Side-chain changes in a minibinder for a DUF1330 protein

Target, a DUF1330 domain-containing protein from Betaproteobacteria: MPAYVITEIEVTDPKGYEAYRARVGKSLEEFGARFLVRGGDVDVLEGDWQPRRIVMCVFDDMDTARRWYRSDGYQELKRLRQNTATMNMVAVEGV

Starting minibinder, 88 residues: SLEGYSGAMQERIKMAIESNADRRLDKLEARGQKITESVMDNALMNAMDYYEDMDEEQLQAALEQYLRDEEEDRRTGHIHKYYRHHHQ

Predicted complex (target, then binder):
């Protein structure tokens, strides 16, 4: 079953965020993941949620997504981004 | 990255990215969001990511749509307010 990692991002320091933005794709590729949504326009169809930036990635399964998130490589990237953006991130099992 | 395209093509892509960012900002403003420099920076970054993830076929289609949108803007008198403000 594929896994989807869905992230809502508020970028508070776009220049500082560039270090993460430039490197995160390779981190995902190393775990066989790929972007499905990156920088796509957001159209709020109903409700109070007003996301600025949504990123969606697909992994082969939930265990692979968990291994990526917990990897030393991604945790280093997380430290690079922590003062440049806030994130709400989930991993969801799909069909 | 735009580095693999000719200078003329890079300029077309840049204009399309800026137009895309302006449309995102128009939508945010229509919903009551204050358009600060930070909001503008985020819209541009998102538009850049969107175009950078395209393959060549997707990019060609997006540029054709950009040209159609520009023609419609001229026909209807639409005014660009942000990155494309001066109608380059």
């Amino acid at each position: 079953m594929p896994a989807y990692v869905i992230t809502e991002i508020e970028v508070t320091d776009p220049k500082g965020y560039e270090a993460y933005r430039a490197r995160v794709g390779k981190s995902l590729e190393e775990f066989g993941a790929r972007f499905l949504v990156r920088g796509g326009d957001v159209d709020v169809l109903e409700g109070d949620w007003q996301p600025r930036r949504i990123v969606m990635c697909v992994f082969d399964d939930m265990d692979t997504a968990r291994r990526w998130y917990r990897s030393d490589g991604y945790q280093e990237l997380k430290r690079l981004r922590q003062n440049t953006a806030t994130m709400n991130m989930v991993a969801v099992e799909g069909v | 990255s735009l580095e693999g395209y000719s200078g003329a093509m890079q300029e077309r892509i840049k204009m399309a990215i800026e137009s895309n960012a302006d449309r995102r900002l128009d939508k945010l403003e229509a919903r009551g969001q204050k358009i600060t420099e930070s909001v503008m920076d985020n819209a541009l970054m998102n538009a850049m990511d969107y175009y950078e993830d395209m393959d060549e076929e997707q990019l060609q289609a997006a540029l054709e749509q950009y040209l159609r949108d520009e023609e419609e803007d001229r026909r209807t008198g639409h005014i660009h307010k942000y990155y494309r403000h001066h109608h380059q």

The target site ran from a largely nonpolar patch (Val11, Pro14, Tyr17) through a basic cluster (Arg21, Arg38, Arg52, Arg53) to the strand and loop spanning Phe35 to Asp41. The binder laid helix 2 across it, while helix 1 reached target Gly39 and Asp41.

All structures and outcomes here are computed predictions, untested by experiment. Each step mutated the template, meaning the best design so far, and was compared with it.

Step 1. S38N and N42V were tried; predicted binding rose sharply. On binder helix 2, Ser38 had only grazed target Val11, whereas Asn38 hydrogen-bonded to its backbone. Binder Val42 gave up the equivalent bond made by Asn42 and packed against Val11 instead. The longer side chain at 38 probably reached the backbone more easily, though neither mutation was tested alone. This variant became the template.

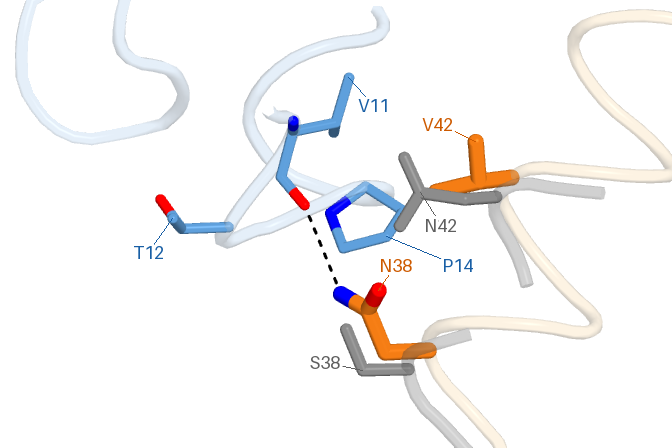
S38N and N42V beside target Val11, Thr12 and Pro14, with old side chains gray, new ones orange and target residues blue. Throughout, dashed lines are the polar contacts of just the one model drawn; only those that persist from model to model count as bonds in the text.

Step 2. The model output for Q33D, M45R and D53S was impaired binding. Binder Met45 had nestled among target Val11, Pro14, Tyr17, Arg21 and Arg53, and arginine traded that packing for a salt bridge to target Glu18. The loss plausibly outweighed a new bridge from Asp33, in a binder loop, to target Arg52. Binder position 53 made little contact either way. The template was kept.

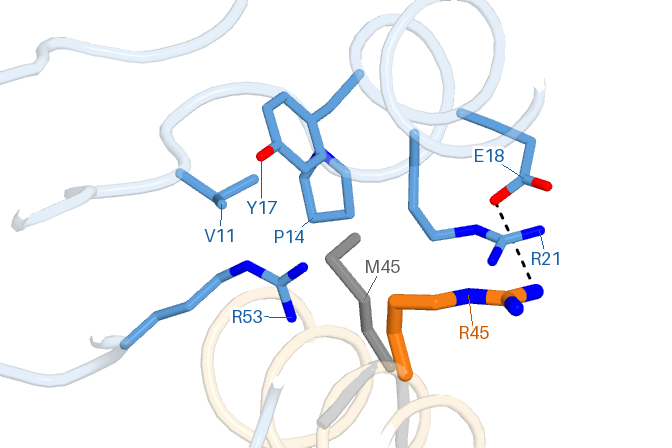
M45R among target Val11, Pro14, Tyr17, Glu18, Arg21 and Arg53.

Step 3. Incorporating K27R and Q60R was predicted to leave affinity about the same. On binder helix 1, Arg27 preserved lysine's charge and its salt bridge to target Asp41, while position 60 on helix 3 had no lasting target contact before or after. Neither mutation was carried forward.

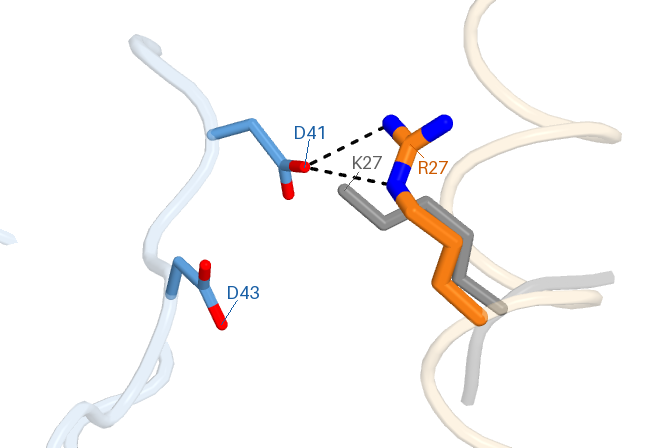
K27R near target Asp41 and Asp43.

Step 4. The variant with D49E, E52D and D53Y behaved as a compromised binder in the model. Binder Glu49 kept aspartate's salt bridges to target Arg21, Arg38 and Arg53, and binder Tyr53 gained a hydrogen bond and packing with Arg38. However, the binder's shorter Asp52 lost target Arg21, and its Met45 left target Val11 and Pro14. The bulkier residues may have displaced the helix. The template stood.

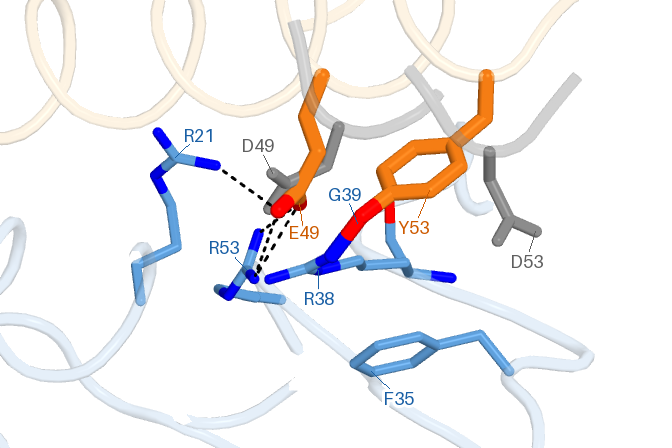
D49E and D53Y with target Arg21, Phe35, Arg38 and Arg53.

Step 5. R31F and D49L were tried; binding dropped steeply, per the model. The binder could not be placed reliably, so its new contacts were unknown. Its Arg31 had only brushed target Asp43 and Val44, so the likelier cost was replacing Asp49 with a leucine unable to pair with the target's arginines. Both mutations were discarded.

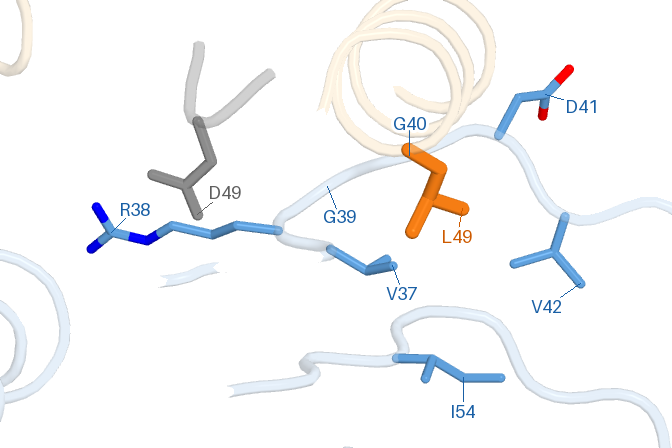
D49L, with the variant laid onto the earlier design's pose, near target Val37, Arg38, Gly39 and Ile54.

Step 6. For M45L, D49G and E52N, the model returned severely impaired binding. No dependable pose emerged. The mutations removed binder acids that had paired with the target's arginines and reshaped the well-packed Met45, and glycine may also have destabilized helix 2. These effects could not be separated, and the template remained.

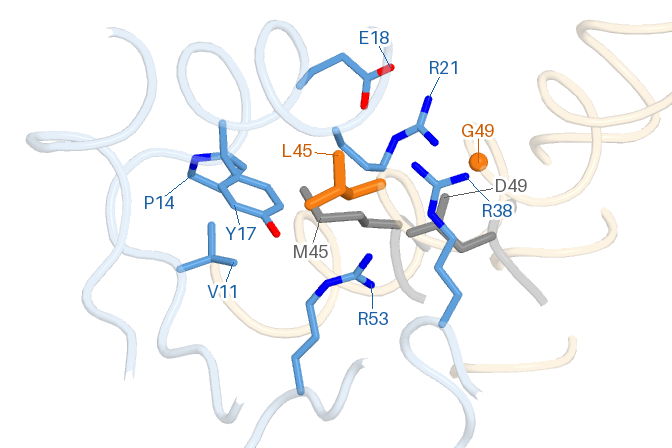
M45L and D49G with target Val11, Tyr17, Arg21, Arg38 and Arg53.

Step 7. Incorporating R31A and N46S was predicted to reduce affinity. Binder Asn46 had packed against target Gly39 and Arg53 and hydrogen-bonded to Arg53 and the Arg52 backbone. Serine, perhaps too short, kept only the Gly39 packing and the Arg53 bond. Binder Ala31 made no lasting contact, and binder Met45 lost target Val11 and Arg53. The variant was set aside.

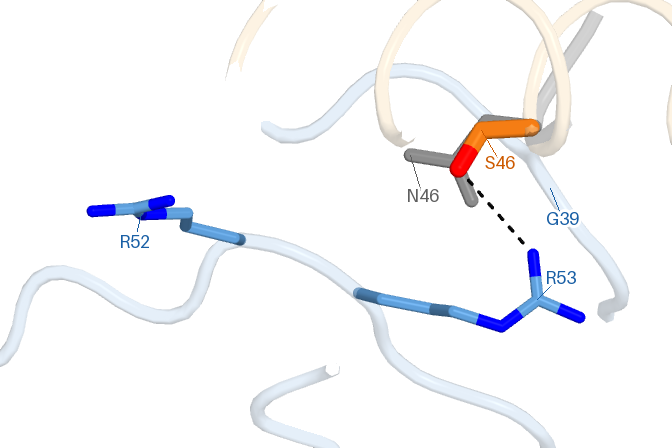
N46S beside target Gly39, Arg52 and Arg53.

Step 8. The variant with R24N, N38L and D49E was modelled as a badly compromised binder. Its placement was uncertain. In the template, binder Arg24 and Asn38 had hydrogen-bonded to the backbones of target Gly39 and Val11, respectively. Leucine's side chain cannot make such a bond and asparagine lacks arginine's reach, so both links were plausibly lost, with the longer Glu49 perhaps adding strain. Nothing was retained.

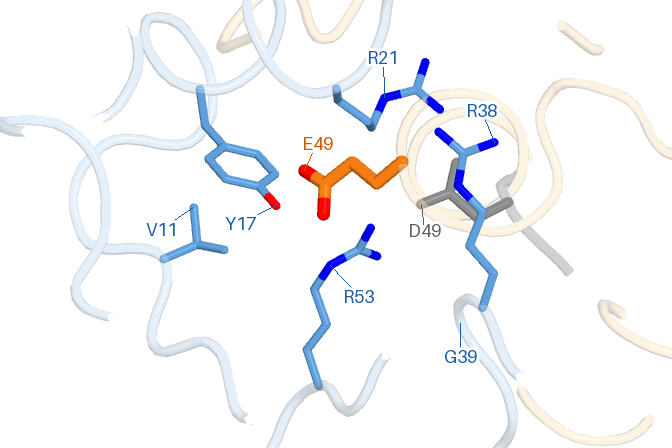
D49E, with the variant superimposed on the earlier pose, near target Arg21, Arg38 and Arg53.

Step 9. R24H, N46T and E52R were tried; computed binding fell sharply. Binder Arg52 put positive charge beside target Arg21 and Arg38, probably turning attraction into repulsion. Binder Thr46 kept only the contacts serine had. Target Asp41 gained a hydrogen bond to binder His24 and a salt bridge to binder Arg31, but lost its bridge to Lys27. The template was unchanged.

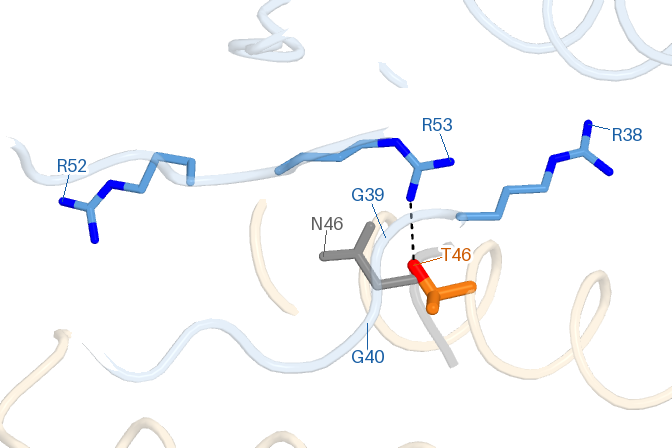
N46T with target Arg38, Gly39, Arg52 and Arg53.

Step 10. The model output for R31S and D49Q was greatly impaired binding. Binder Gln49 still rested against target Arg21 but, being neutral, made no salt bridges, and target Val11 lost its contacts with binder Asn38 and Met45. A hydrogen bond from binder Ser31 to target Gln50 and a bridge from binder Asp53 to target Arg38 apparently could not compensate. Neither mutation was kept.

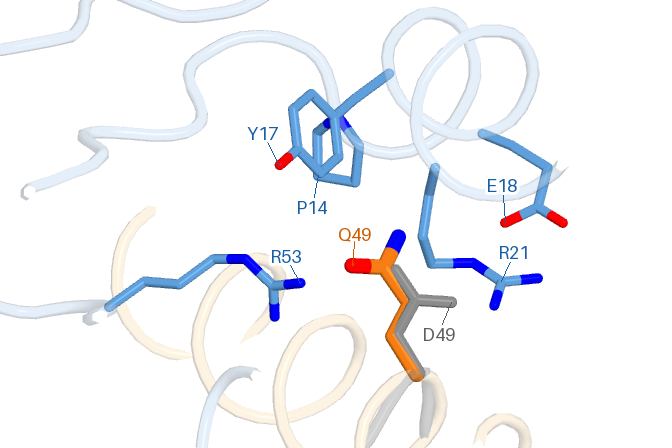
D49Q, with the old binder laid onto the new pose, near target Tyr17, Glu18, Arg21 and Arg53.

Step 11. Incorporating N46L and Y50I was predicted to reduce affinity severely. There was no trustworthy pose to inspect. Binder Tyr50 had only skimmed target Arg38, Gly39 and Gly40, so suspicion fell mainly on binder Leu46, which resembled asparagine in size but lacked its hydrogen-bonding amide. The template stood.

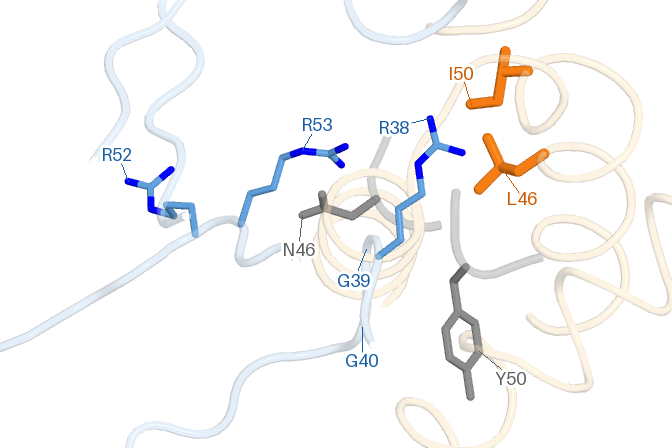
N46L and Y50I, with the variant overlaid on the earlier pose, near target Arg38, Gly39, Gly40 and Arg53.

Step 12. The variant with K27R and N46D behaved as a weaker binder in the model. Binder Asp46 formed a salt bridge with target Arg53 but lost its packing there and the bond to the target's Arg52 backbone. Binder Arg24 also stopped packing against target Asp41. Since K27R kept its bridge and had been tolerated in step 3, the likely cause was aspartate's inability to donate a hydrogen bond. The pair was dropped.

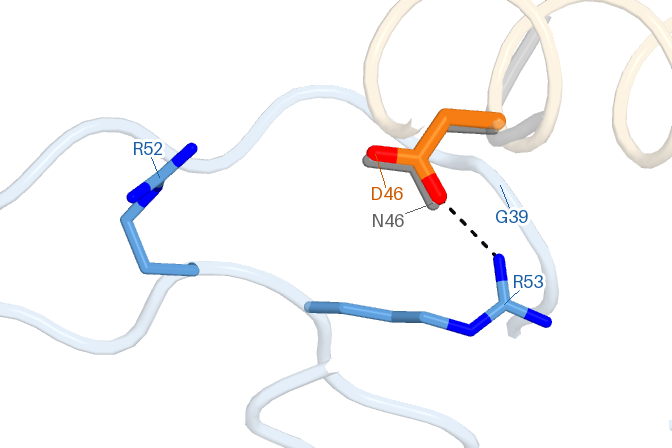
N46D beside target Gly39, Arg52 and Arg53.

Step 13. N38L and V42L were tried; predicted binding dropped steeply. The complex could not be modelled with confidence. Both binder positions had faced target Val11, where leucines would remove a backbone hydrogen bond and might crowd the surface. The template was kept.

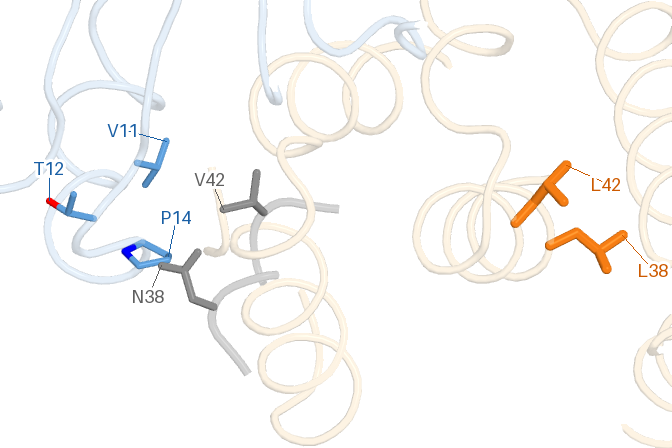
N38L and V42L, with the variant laid onto the earlier pose, near target Val11, Thr12 and Pro14.

Step 14. For R24Y, Q33V and Y50F, the model reported essentially unaltered binding. Binder Tyr24 still lay against target Asp41 but lost the bond to target Gly39, and binder Met45 and Asn46 shed some packing. New packing, by binder Val33 against target Arg52 and binder Phe50 against target Gly39 and Gly40, may have balanced this. None of these mutations was adopted.

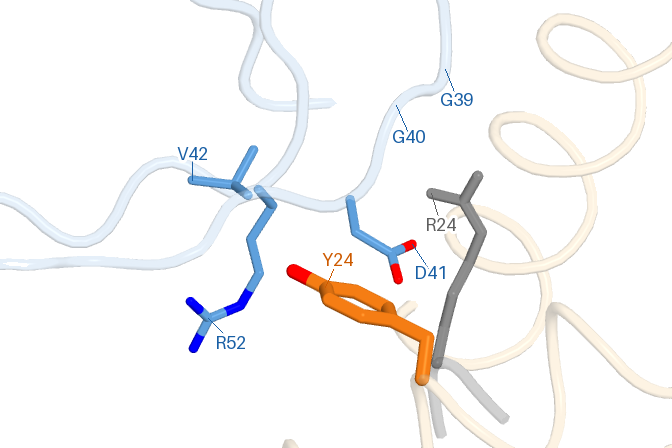
R24Y with target Gly39, Gly40 and Asp41.

Step 15. Incorporating D49W and Y50N left predicted affinity about the same. Binder Trp49 abandoned the salt bridges, spread over target Val11, Pro14, Tyr17, Arg21 and Arg53, and hydrogen-bonded to target Glu18. Binder Asn50 made only glancing contact. Elsewhere on the binder, Asn38, Asp41 and Met45 lost contacts, while Arg31 engaged target Val44, Gly47 and Gln50. Broad aromatic packing apparently could stand in for charge pairing, but the template remained.

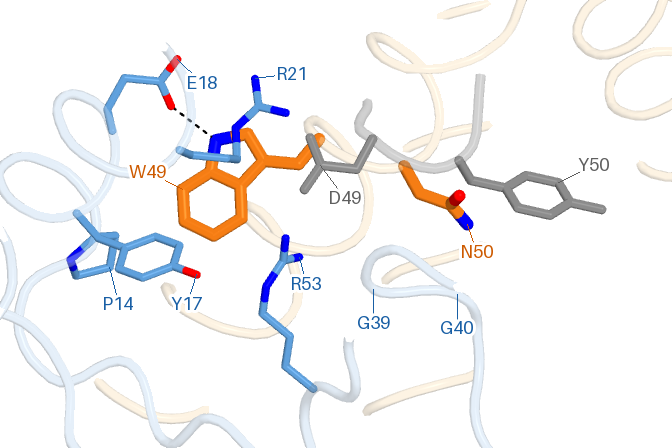
D49W and Y50N with target Tyr17, Glu18, Arg21, Gly39 and Arg53.

Step 16. The variant with V39R and D41M was modelled as a far poorer binder. It found no reliable placement. Binder Val39 had lain just within reach of target Arg52, where another arginine might be repelled, and binder Asp41 had rested against target Pro14. The contacts did not settle which mutation mattered, and both were discarded.

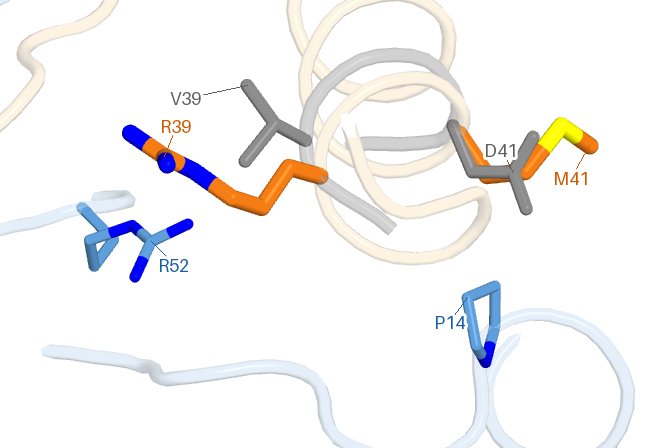
D41M and V39R with target Pro14 and Arg52.

Step 17. V42N and D53I were tried; binding rose, per the model. Binder Asp53 had hardly reached target Phe35, whereas isoleucine packed against Phe35, Val37 and Arg38, plausibly a better match for that strand's nonpolar surface. The restored binder Asn42 bonded to the backbone of target Val11, while binder Asn38 shifted its bond to target Thr12. Binder Glu37 gained a bridge to target Lys15, although binder Asn46 lost the target's Arg52 backbone and Met45 left target Pro14. This variant became the template.

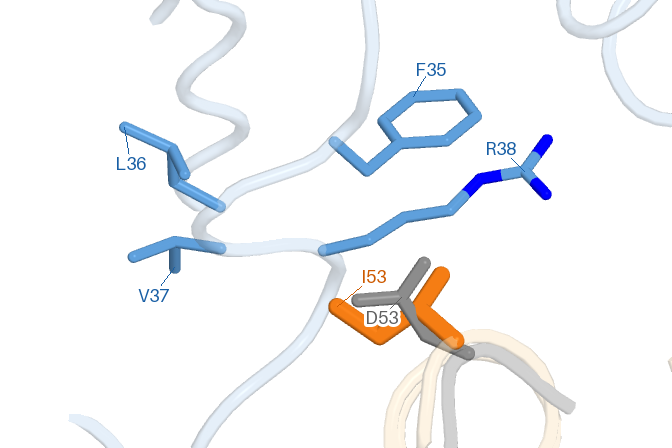
D53I beside target Phe35, Leu36, Val37 and Arg38.

Step 18. The model output for Q33E, M48T and E52A was improved binding. Binder Gln33 had lacked a steady partner, but glutamate formed a salt bridge with target Arg52. Binder Thr48, like the methionine before it, only grazed target Arg21, and binder Ala52 gave up the bridge to that arginine. The new charge pair and alanine's preference for helices may have outweighed the loss. All three mutations entered the template.

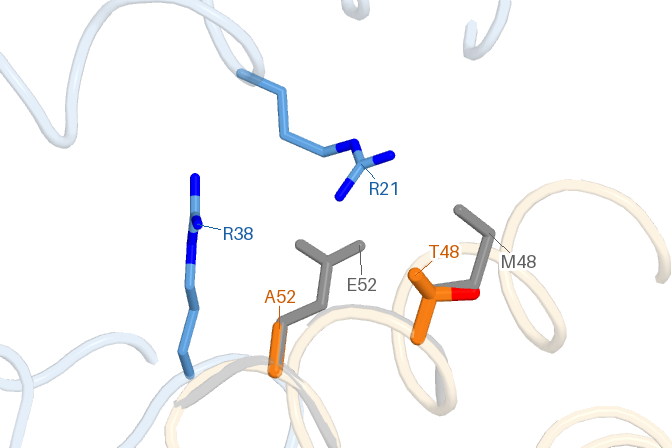
E52A and M48T near target Arg21 and Arg38.

Step 19. Incorporating N46M and Y50F was predicted to reduce affinity greatly. No convincing pose resulted. Binder Tyr50 had packed against target Gly40 and made a backbone-to-backbone bond with target Arg38, both possible for phenylalanine, which had been tolerated in step 14. Losing the binder's Asn46 amide beside target Arg53 was therefore the likelier cause. The template stood.

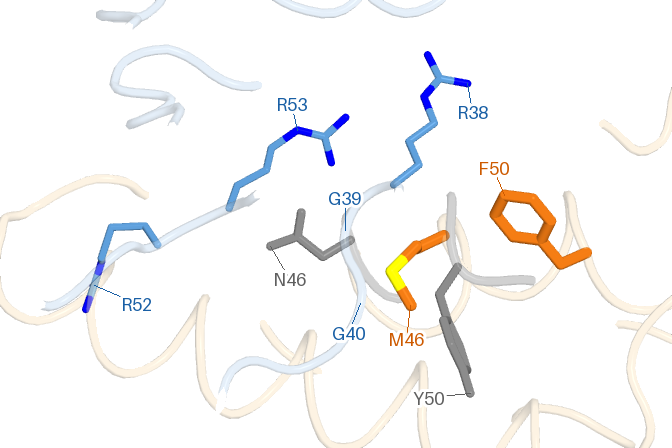
N46M and Y50F, with the variant laid onto the earlier pose, near target Arg38, Gly39, Gly40 and Arg53.

The best design overall came from step 18: SLEGYSGAMQERIKMAIESNADRRLDKLEARGEKITENVMDNALMNATDYYAIMDEEQLQAALEQYLRDEEEDRRTGHIHKYYRHHHQ

It differed from the start by Q33E, S38N, M48T, E52A and D53I. It was predicted to bind far better, with a confidently modelled interface.

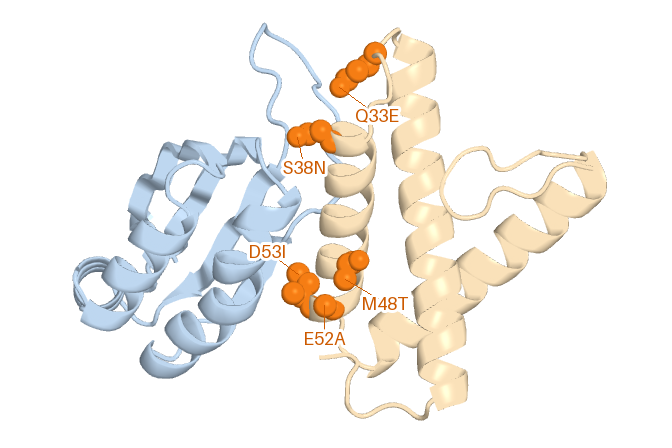
The whole final complex, with the target pale blue, the binder pale orange and side chains that differ from the start as orange spheres.

The predictions favored an interface carried by binder helix 2. Its Asn38 and Asn42 bonded to the target backbone at Thr12 and Val11, though valine also served at 42. Its Met45 and Ile53 supplied nonpolar packing around target Tyr17 and Phe35, respectively. Its Asn46 fitted against target Gly39 and Arg53, and every variant replacing it fared worse. Its Asp49 paired with the target's arginines, and only a variant with tryptophan there kept pace. At the edges, the favored binder had a base at 27 for target Asp41, and acids at 33 for target Arg52 and at 37 and 41 for target Lys15.

The predictions disfavored binder arginines near the target's basic cluster, leucine at binder position 38, and replacement of Met45 or Asn46. Because mutations always came in groups, these preferences for single positions remained inferences.